The target is a macro domain-containing protein from Nitrospira.

Target sequence: MRVLEAHGDLWDVHAQGSWIAITTNGVIRTNGHGVMGAGLAKQAADRFPSLPSLLGTHLRRFGNIPTSIPSMRIMTLPTKHHFRTASDLALIQNSLQHIQLILTRERIDRLYCPHPGCGLGQLSWQQVRAVIVHVVDHRFLFLHSTA

Starting minibinder: MKKLRKFFEKLIKKVPKFKKELEKIVDDFFDEMEKAEKSGSKEKKKKALLKFVKRLAKLEEKNKKDKDFEKFMDEASKKGIKELEKKLIKIQKN

All structures and binding effects here are computational predictions that only experiments could confirm.

The first variant carries K93R, near the end of the binder's helix 4, where the lysine just grazes the target's F62. Predicted binding is essentially unchanged. The arginine hydrogen-bonds to the backbone of F62, to no evident benefit, and the starting design remains the parent.

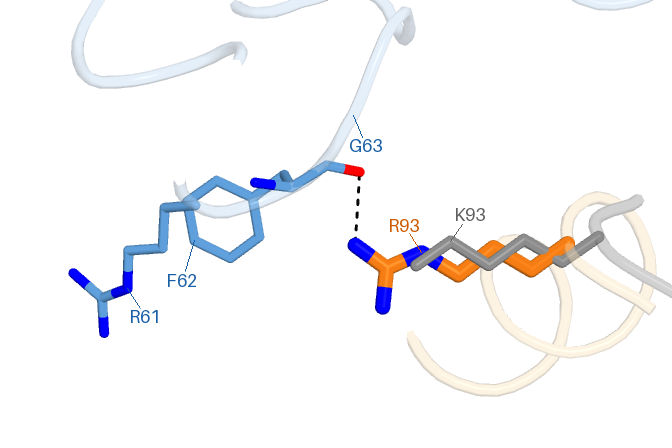
K93R beside target residues R61, F62 and G63, with the old side chain gray, the new one orange and the target's residues blue. In every panel, a dashed line is a polar contact in that particular model; some don't hold up in repeat predictions, and the text doesn't count them.

K87L replaces a helix 4 lysine that has no lasting contact with the target. This variant is predicted to bind much more tightly and becomes the parent. The leucine makes no steady contact either, though the binder's K46 and L88 now pack against target Q97, while K46 loses its hydrogen bond to N94 and L50 leaves Q100. These shifts do not readily explain the gain; leucine may stabilize the binder's own helices.

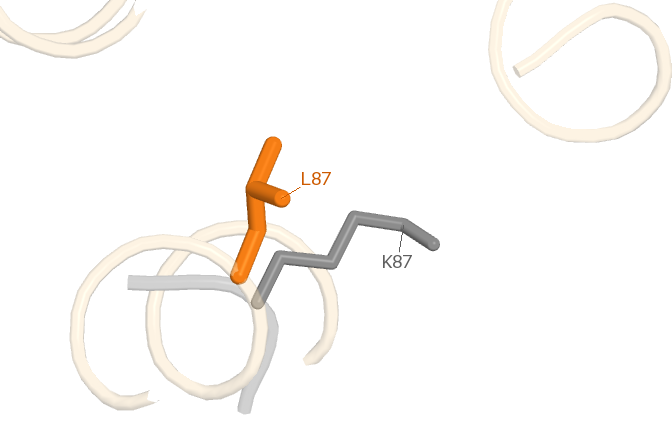
K87L, with no target residue near enough to show.

Next comes E60Q/E61D/E85S. In helix 3, E60 forms a salt bridge with target R107 and E61 rests against H138; in helix 4, E85 hydrogen-bonds to target H98 and pairs with R105. The result is a far poorer predicted binder, with no reliable placement on the target. Removing acidic partners of the target's arginines is a plausible cause, though the mutations cannot be judged separately.

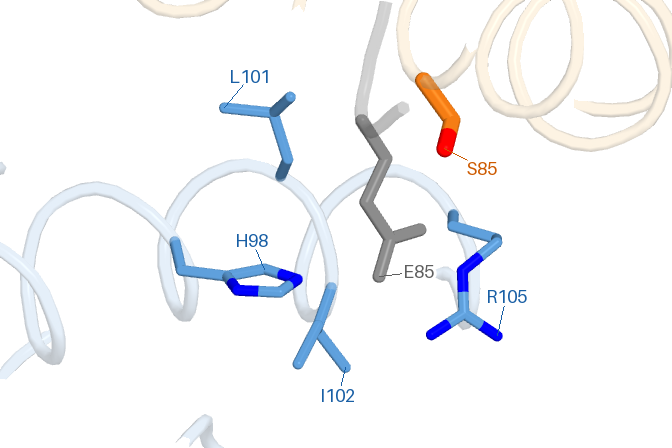
E85S overlaid on the parent's pose, near target H98, L101, I102 and R105.

K82W puts tryptophan where a helix 4 lysine lies against target R105. Predicted binding is much weaker, and the model cannot settle on a complex. The large, rigid ring may not fit where a flexible chain did.

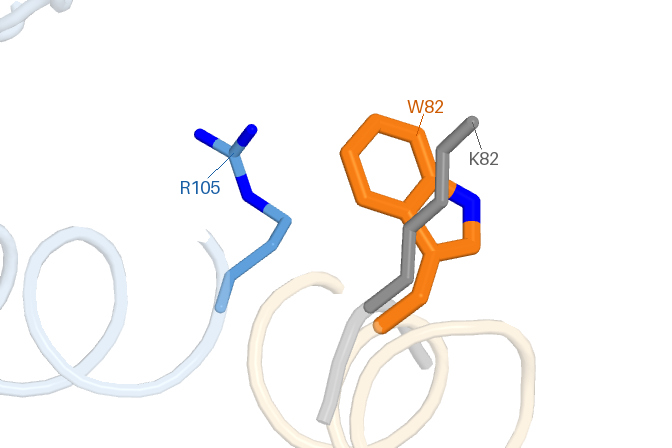
K82W overlaid on the parent's pose, beside target R105.

E70D shortens the helix 4 glutamate that forms a salt bridge with target R107. The variant is predicted to bind more tightly and takes over as parent. Aspartate keeps the bridge and adds a hydrogen bond to R107 through the backbone. In helix 3, L50, V53 and K54 gain packing on target Q100, T104 and D137 respectively, although K46 slips off Q97. The shorter acid may seat the binder more closely.

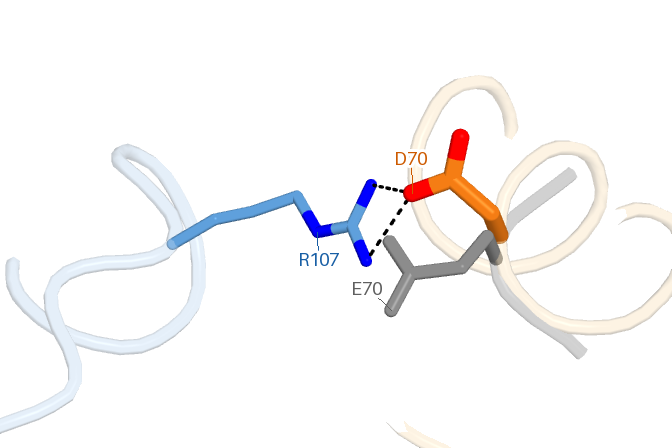
E70D next to target R107.

About a helical turn along, M73L changes a methionine that packs against the same target arginine. This is a poorer predicted binder. Leucine still touches R107, but the binder's L50 and V53 lose their new contacts with Q100 and T104. A branched side chain may shift the binder where flexible methionine lets it settle.

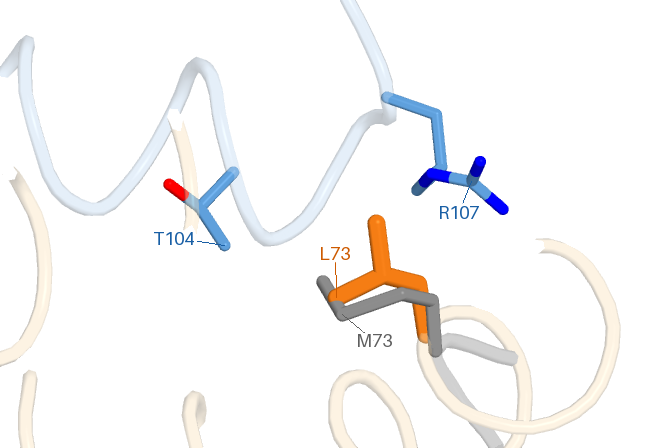
M73L with target T104 and R107.

L49A trims a helix 3 leucine that sits against target L101. The variant is predicted to bind far more weakly. Alanine no longer holds that contact, the binder's L88 leaves Q97 and H98, and K54 leaves D137. New hydrogen bonds from K46 to target N94 and Q97 do not compensate. The leucine probably supports the surrounding packing as well as touching the target.

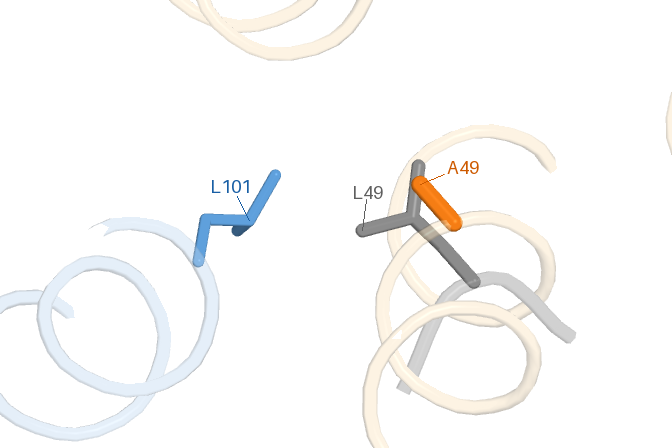
L49A facing target L101.

K54N/K64P/E85K alters three parts of the binder. K54 packs on target Q100 and D137 and hydrogen-bonds to the backbone of H134, the loop residue K64 pairs with D109, and E85 engages H98 and R105. Predicted binding weakens sharply, leaving no trustworthy pose. Any of the three could be responsible: asparagine has less reach, proline removes a charge and constrains the loop, and lysine puts a positive charge beside R105.

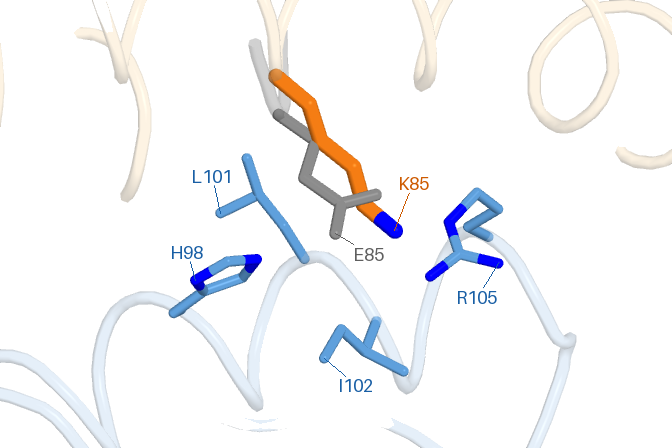
E85K overlaid on the parent's pose, near target H98, L101, I102 and R105.

In K46W, the residue replaced is a helix 3 lysine that only brushes target N94 and Q97. The outcome is a much poorer predicted binder. Tryptophan packs on H98 and the binder's K93 reaches R61 and F62, but A57, M73 and I81 lose contact with target R139, R107 and R105 respectively. The ring seems to favor one end of the interface at the other's expense.

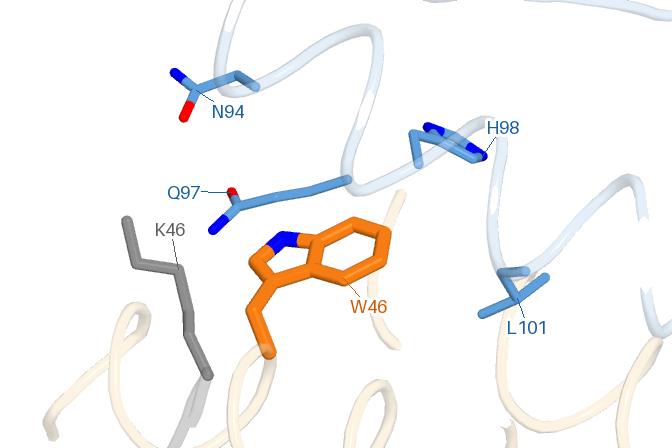
K46W among target N94, Q97, H98 and L101.

Q92Y swaps a helix 4 glutamine that packs on target N94 and hydrogen-bonds to its backbone and to Q97. This variant is predicted to bind much more weakly. Tyrosine preserves those interactions, while the binder's K54 loses D137 and L88 loses Q97. Its bulk may disturb the fit, but the contacts do not clearly account for so large a drop.

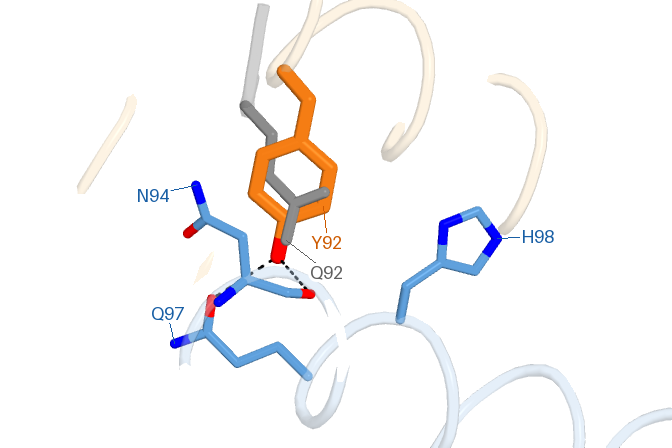
Q92Y near target N94, Q97 and H98.

K54R/K64R/L88F changes the lysines that meet target D137 and D109, along with the helix 4 leucine lying across Q97, H98 and L101. Together they make a better predicted binder, which becomes the parent. R54 keeps the D137 contact but not those with Q100 and H134, R64 adds packing to the D109 salt bridge, and F88 covers the same residues as leucine did.

Elsewhere on the binder, K46 hydrogen-bonds to Q97, K58 meets H138 and S77 meets R107, while L49 leaves L101 and Q92 loses its hydrogen bonds. Larger side chains of similar chemistry may fill the interface better, but no single mutation can be credited.

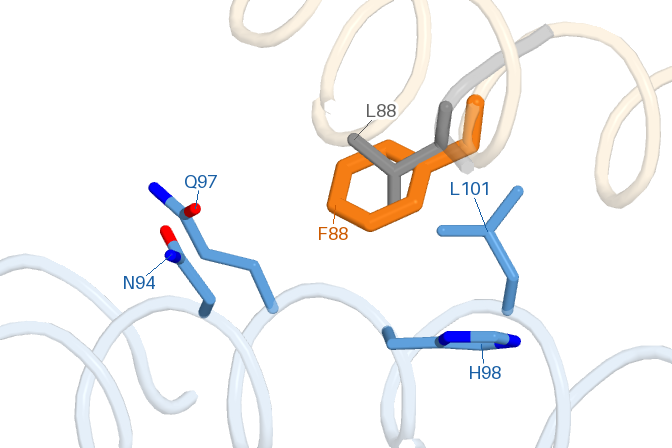
L88F against target N94, Q97, H98 and L101.

V53Q makes a polar residue of the helix 3 valine nestled against target L101 and T104. Much weaker binding is predicted, with no dependable docking. Glutamine is longer than valine, and its amide would likely struggle to find hydrogen-bond partners on this largely nonpolar patch.

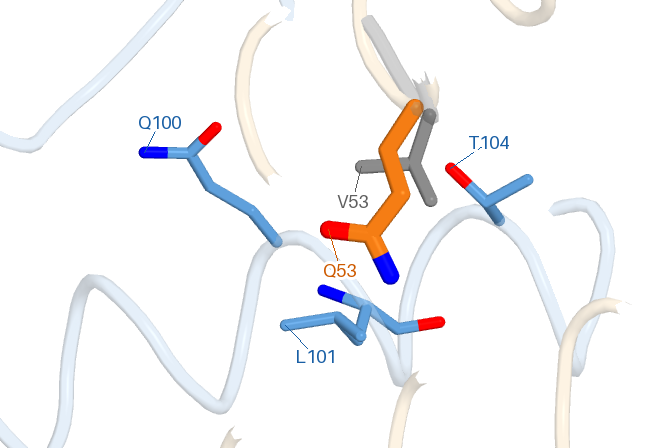
V53Q overlaid on the parent's pose, by target Q100, L101 and T104.

K82S returns to the binder's K82, which now only skims target R105. The variant is predicted to bind about as well as the parent, which stays in place. Serine has the same marginal contact. This suggests that the earlier tryptophan suffered from its bulk rather than from the loss of lysine.

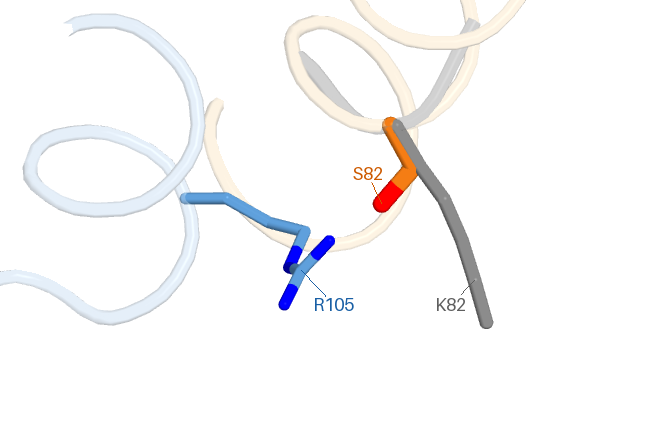
K82S beside target R105.

A57W/D74Y/Q92H introduces three aromatic side chains. On the binder, A57 packs against target R139, D74 hardly reaches R107, and Q92 rests on N94. The combination is predicted to bind more weakly. W57 spans D137 and R139, Y74 stays peripheral, and H92 hydrogen-bonds to N94. R54 trades packing on D137 for a salt bridge and F88 reaches N94, but K58 loses H138 and K46 its bond to Q97. Crowding by tryptophan is one possible explanation.

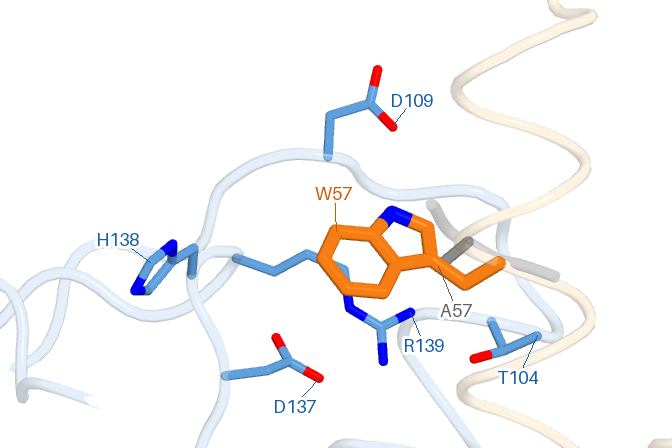
A57W near target T104, D109, D137, H138 and R139.

R54M/E85M/F88M places methionine at the binder positions that contact target D137, the H98 and R105 pair, and the patch of Q97, H98 and L101. It is a far poorer predicted binder, and no convincing complex emerges. Methionine offers neither the charges nor the flat ring it replaces. Every variant that changes E85 fares badly, which points to that glutamate, though it is never changed alone.

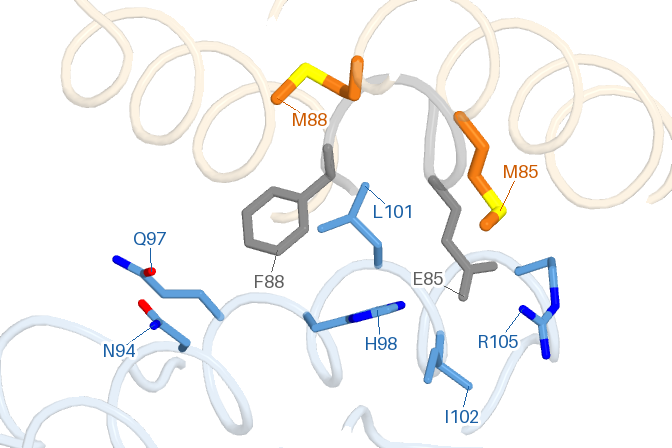
E85M and F88M overlaid on the parent's pose, near target Q97, H98, L101 and R105.

In K58R/D74Y/Q92E, the binder's original residues lie against target H138, at the fringe of R107 and against N94, respectively. Predicted binding holds steady, and the parent is kept. Each replacement makes the same contact as before. Since D74Y appears here without an overall cost, the earlier loss with A57W/D74Y/Q92H more likely comes from its other mutations.

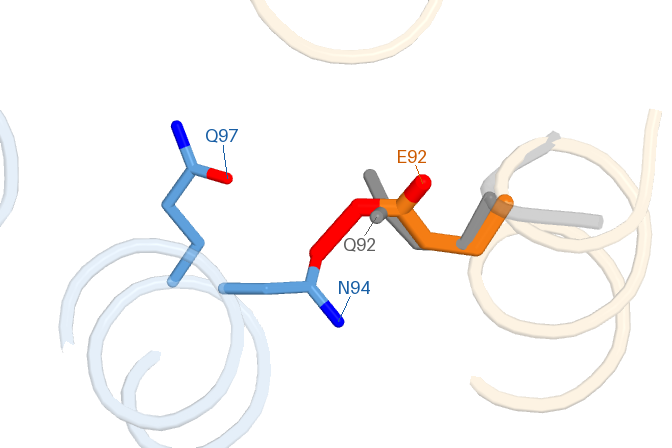
Q92E beside target N94 and Q97.

L84M changes a helix 4 leucine with only a glancing contact to target L101. The variant is neither a better nor a poorer predicted binder, and is not carried forward. Methionine stays just as marginal, so either nonpolar side chain seems to serve.

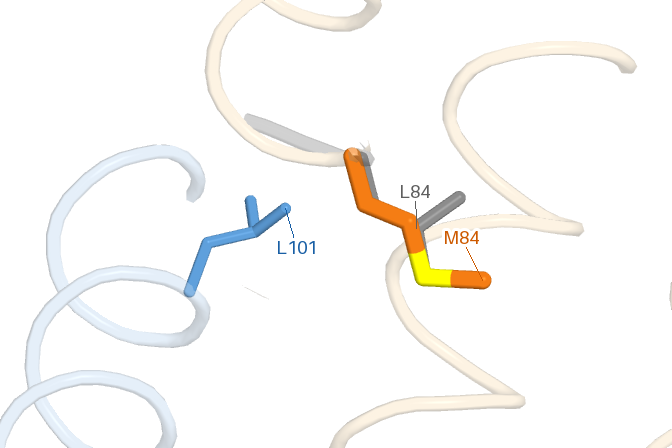
L84M near target L101.

L50D puts an acid in place of the helix 3 leucine that packs against target Q97 and Q100. This variant is predicted to bind far more weakly and has no well-defined pose. Aspartate probably gives up useful packing, buries a charge and makes the helix less stable.

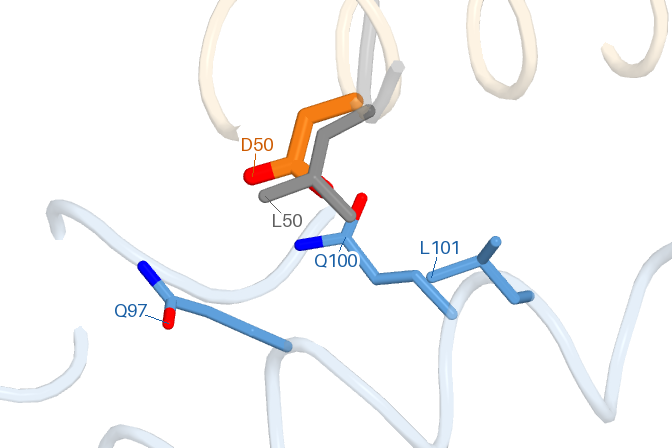
L50D overlaid on the parent's pose, near target Q97, Q100 and L101.

The best design overall carries K54R/K64R/E70D/K87L/L88F. It is predicted to bind much more tightly than the starting design, with a confidently modelled interface.

Final sequence: MKKLRKFFEKLIKKVPKFKKELEKIVDDFFDEMEKAEKSGSKEKKKKALLKFVRRLAKLEEKNRKDKDFDKFMDEASKKGIKELEKLFIKIQKN

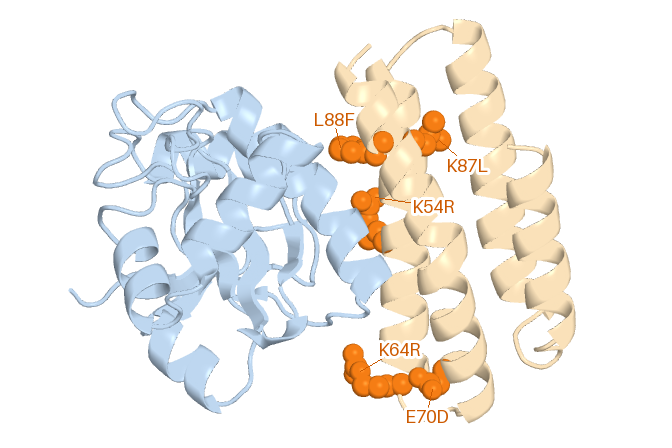
The final complex, with the target pale blue, the binder pale orange and the side chains that differ from the start as orange spheres.

The predictions favor a binder that lays nonpolar side chains from helices 3 and 4 along the target helix running from N94 to R105. Binder L50, V53, I81, F88 and I89 cover this surface, with L49 apparently supporting them. Leucine is also favored at 87, away from the target.

Around that core, the favored design matches the target's charges. Binder E60 and D70 pair with R107, E85 meets R105 and H98, R64 pairs with D109, and R54 lies against D137. Against R107, methionine at 73 is preferred to leucine, and aspartate at 70 to glutamate.

The predictions argue against polar replacements at 50 and 53, shrinking 49 to alanine, and large aromatics at 46, 82 and 92. More tentatively, they discourage removing the acid at 85 or placing tryptophan at 57. Binder positions 58, 74, 84 and 93 appear to tolerate the substitutions tried, as do 82 with serine and 92 with glutamate.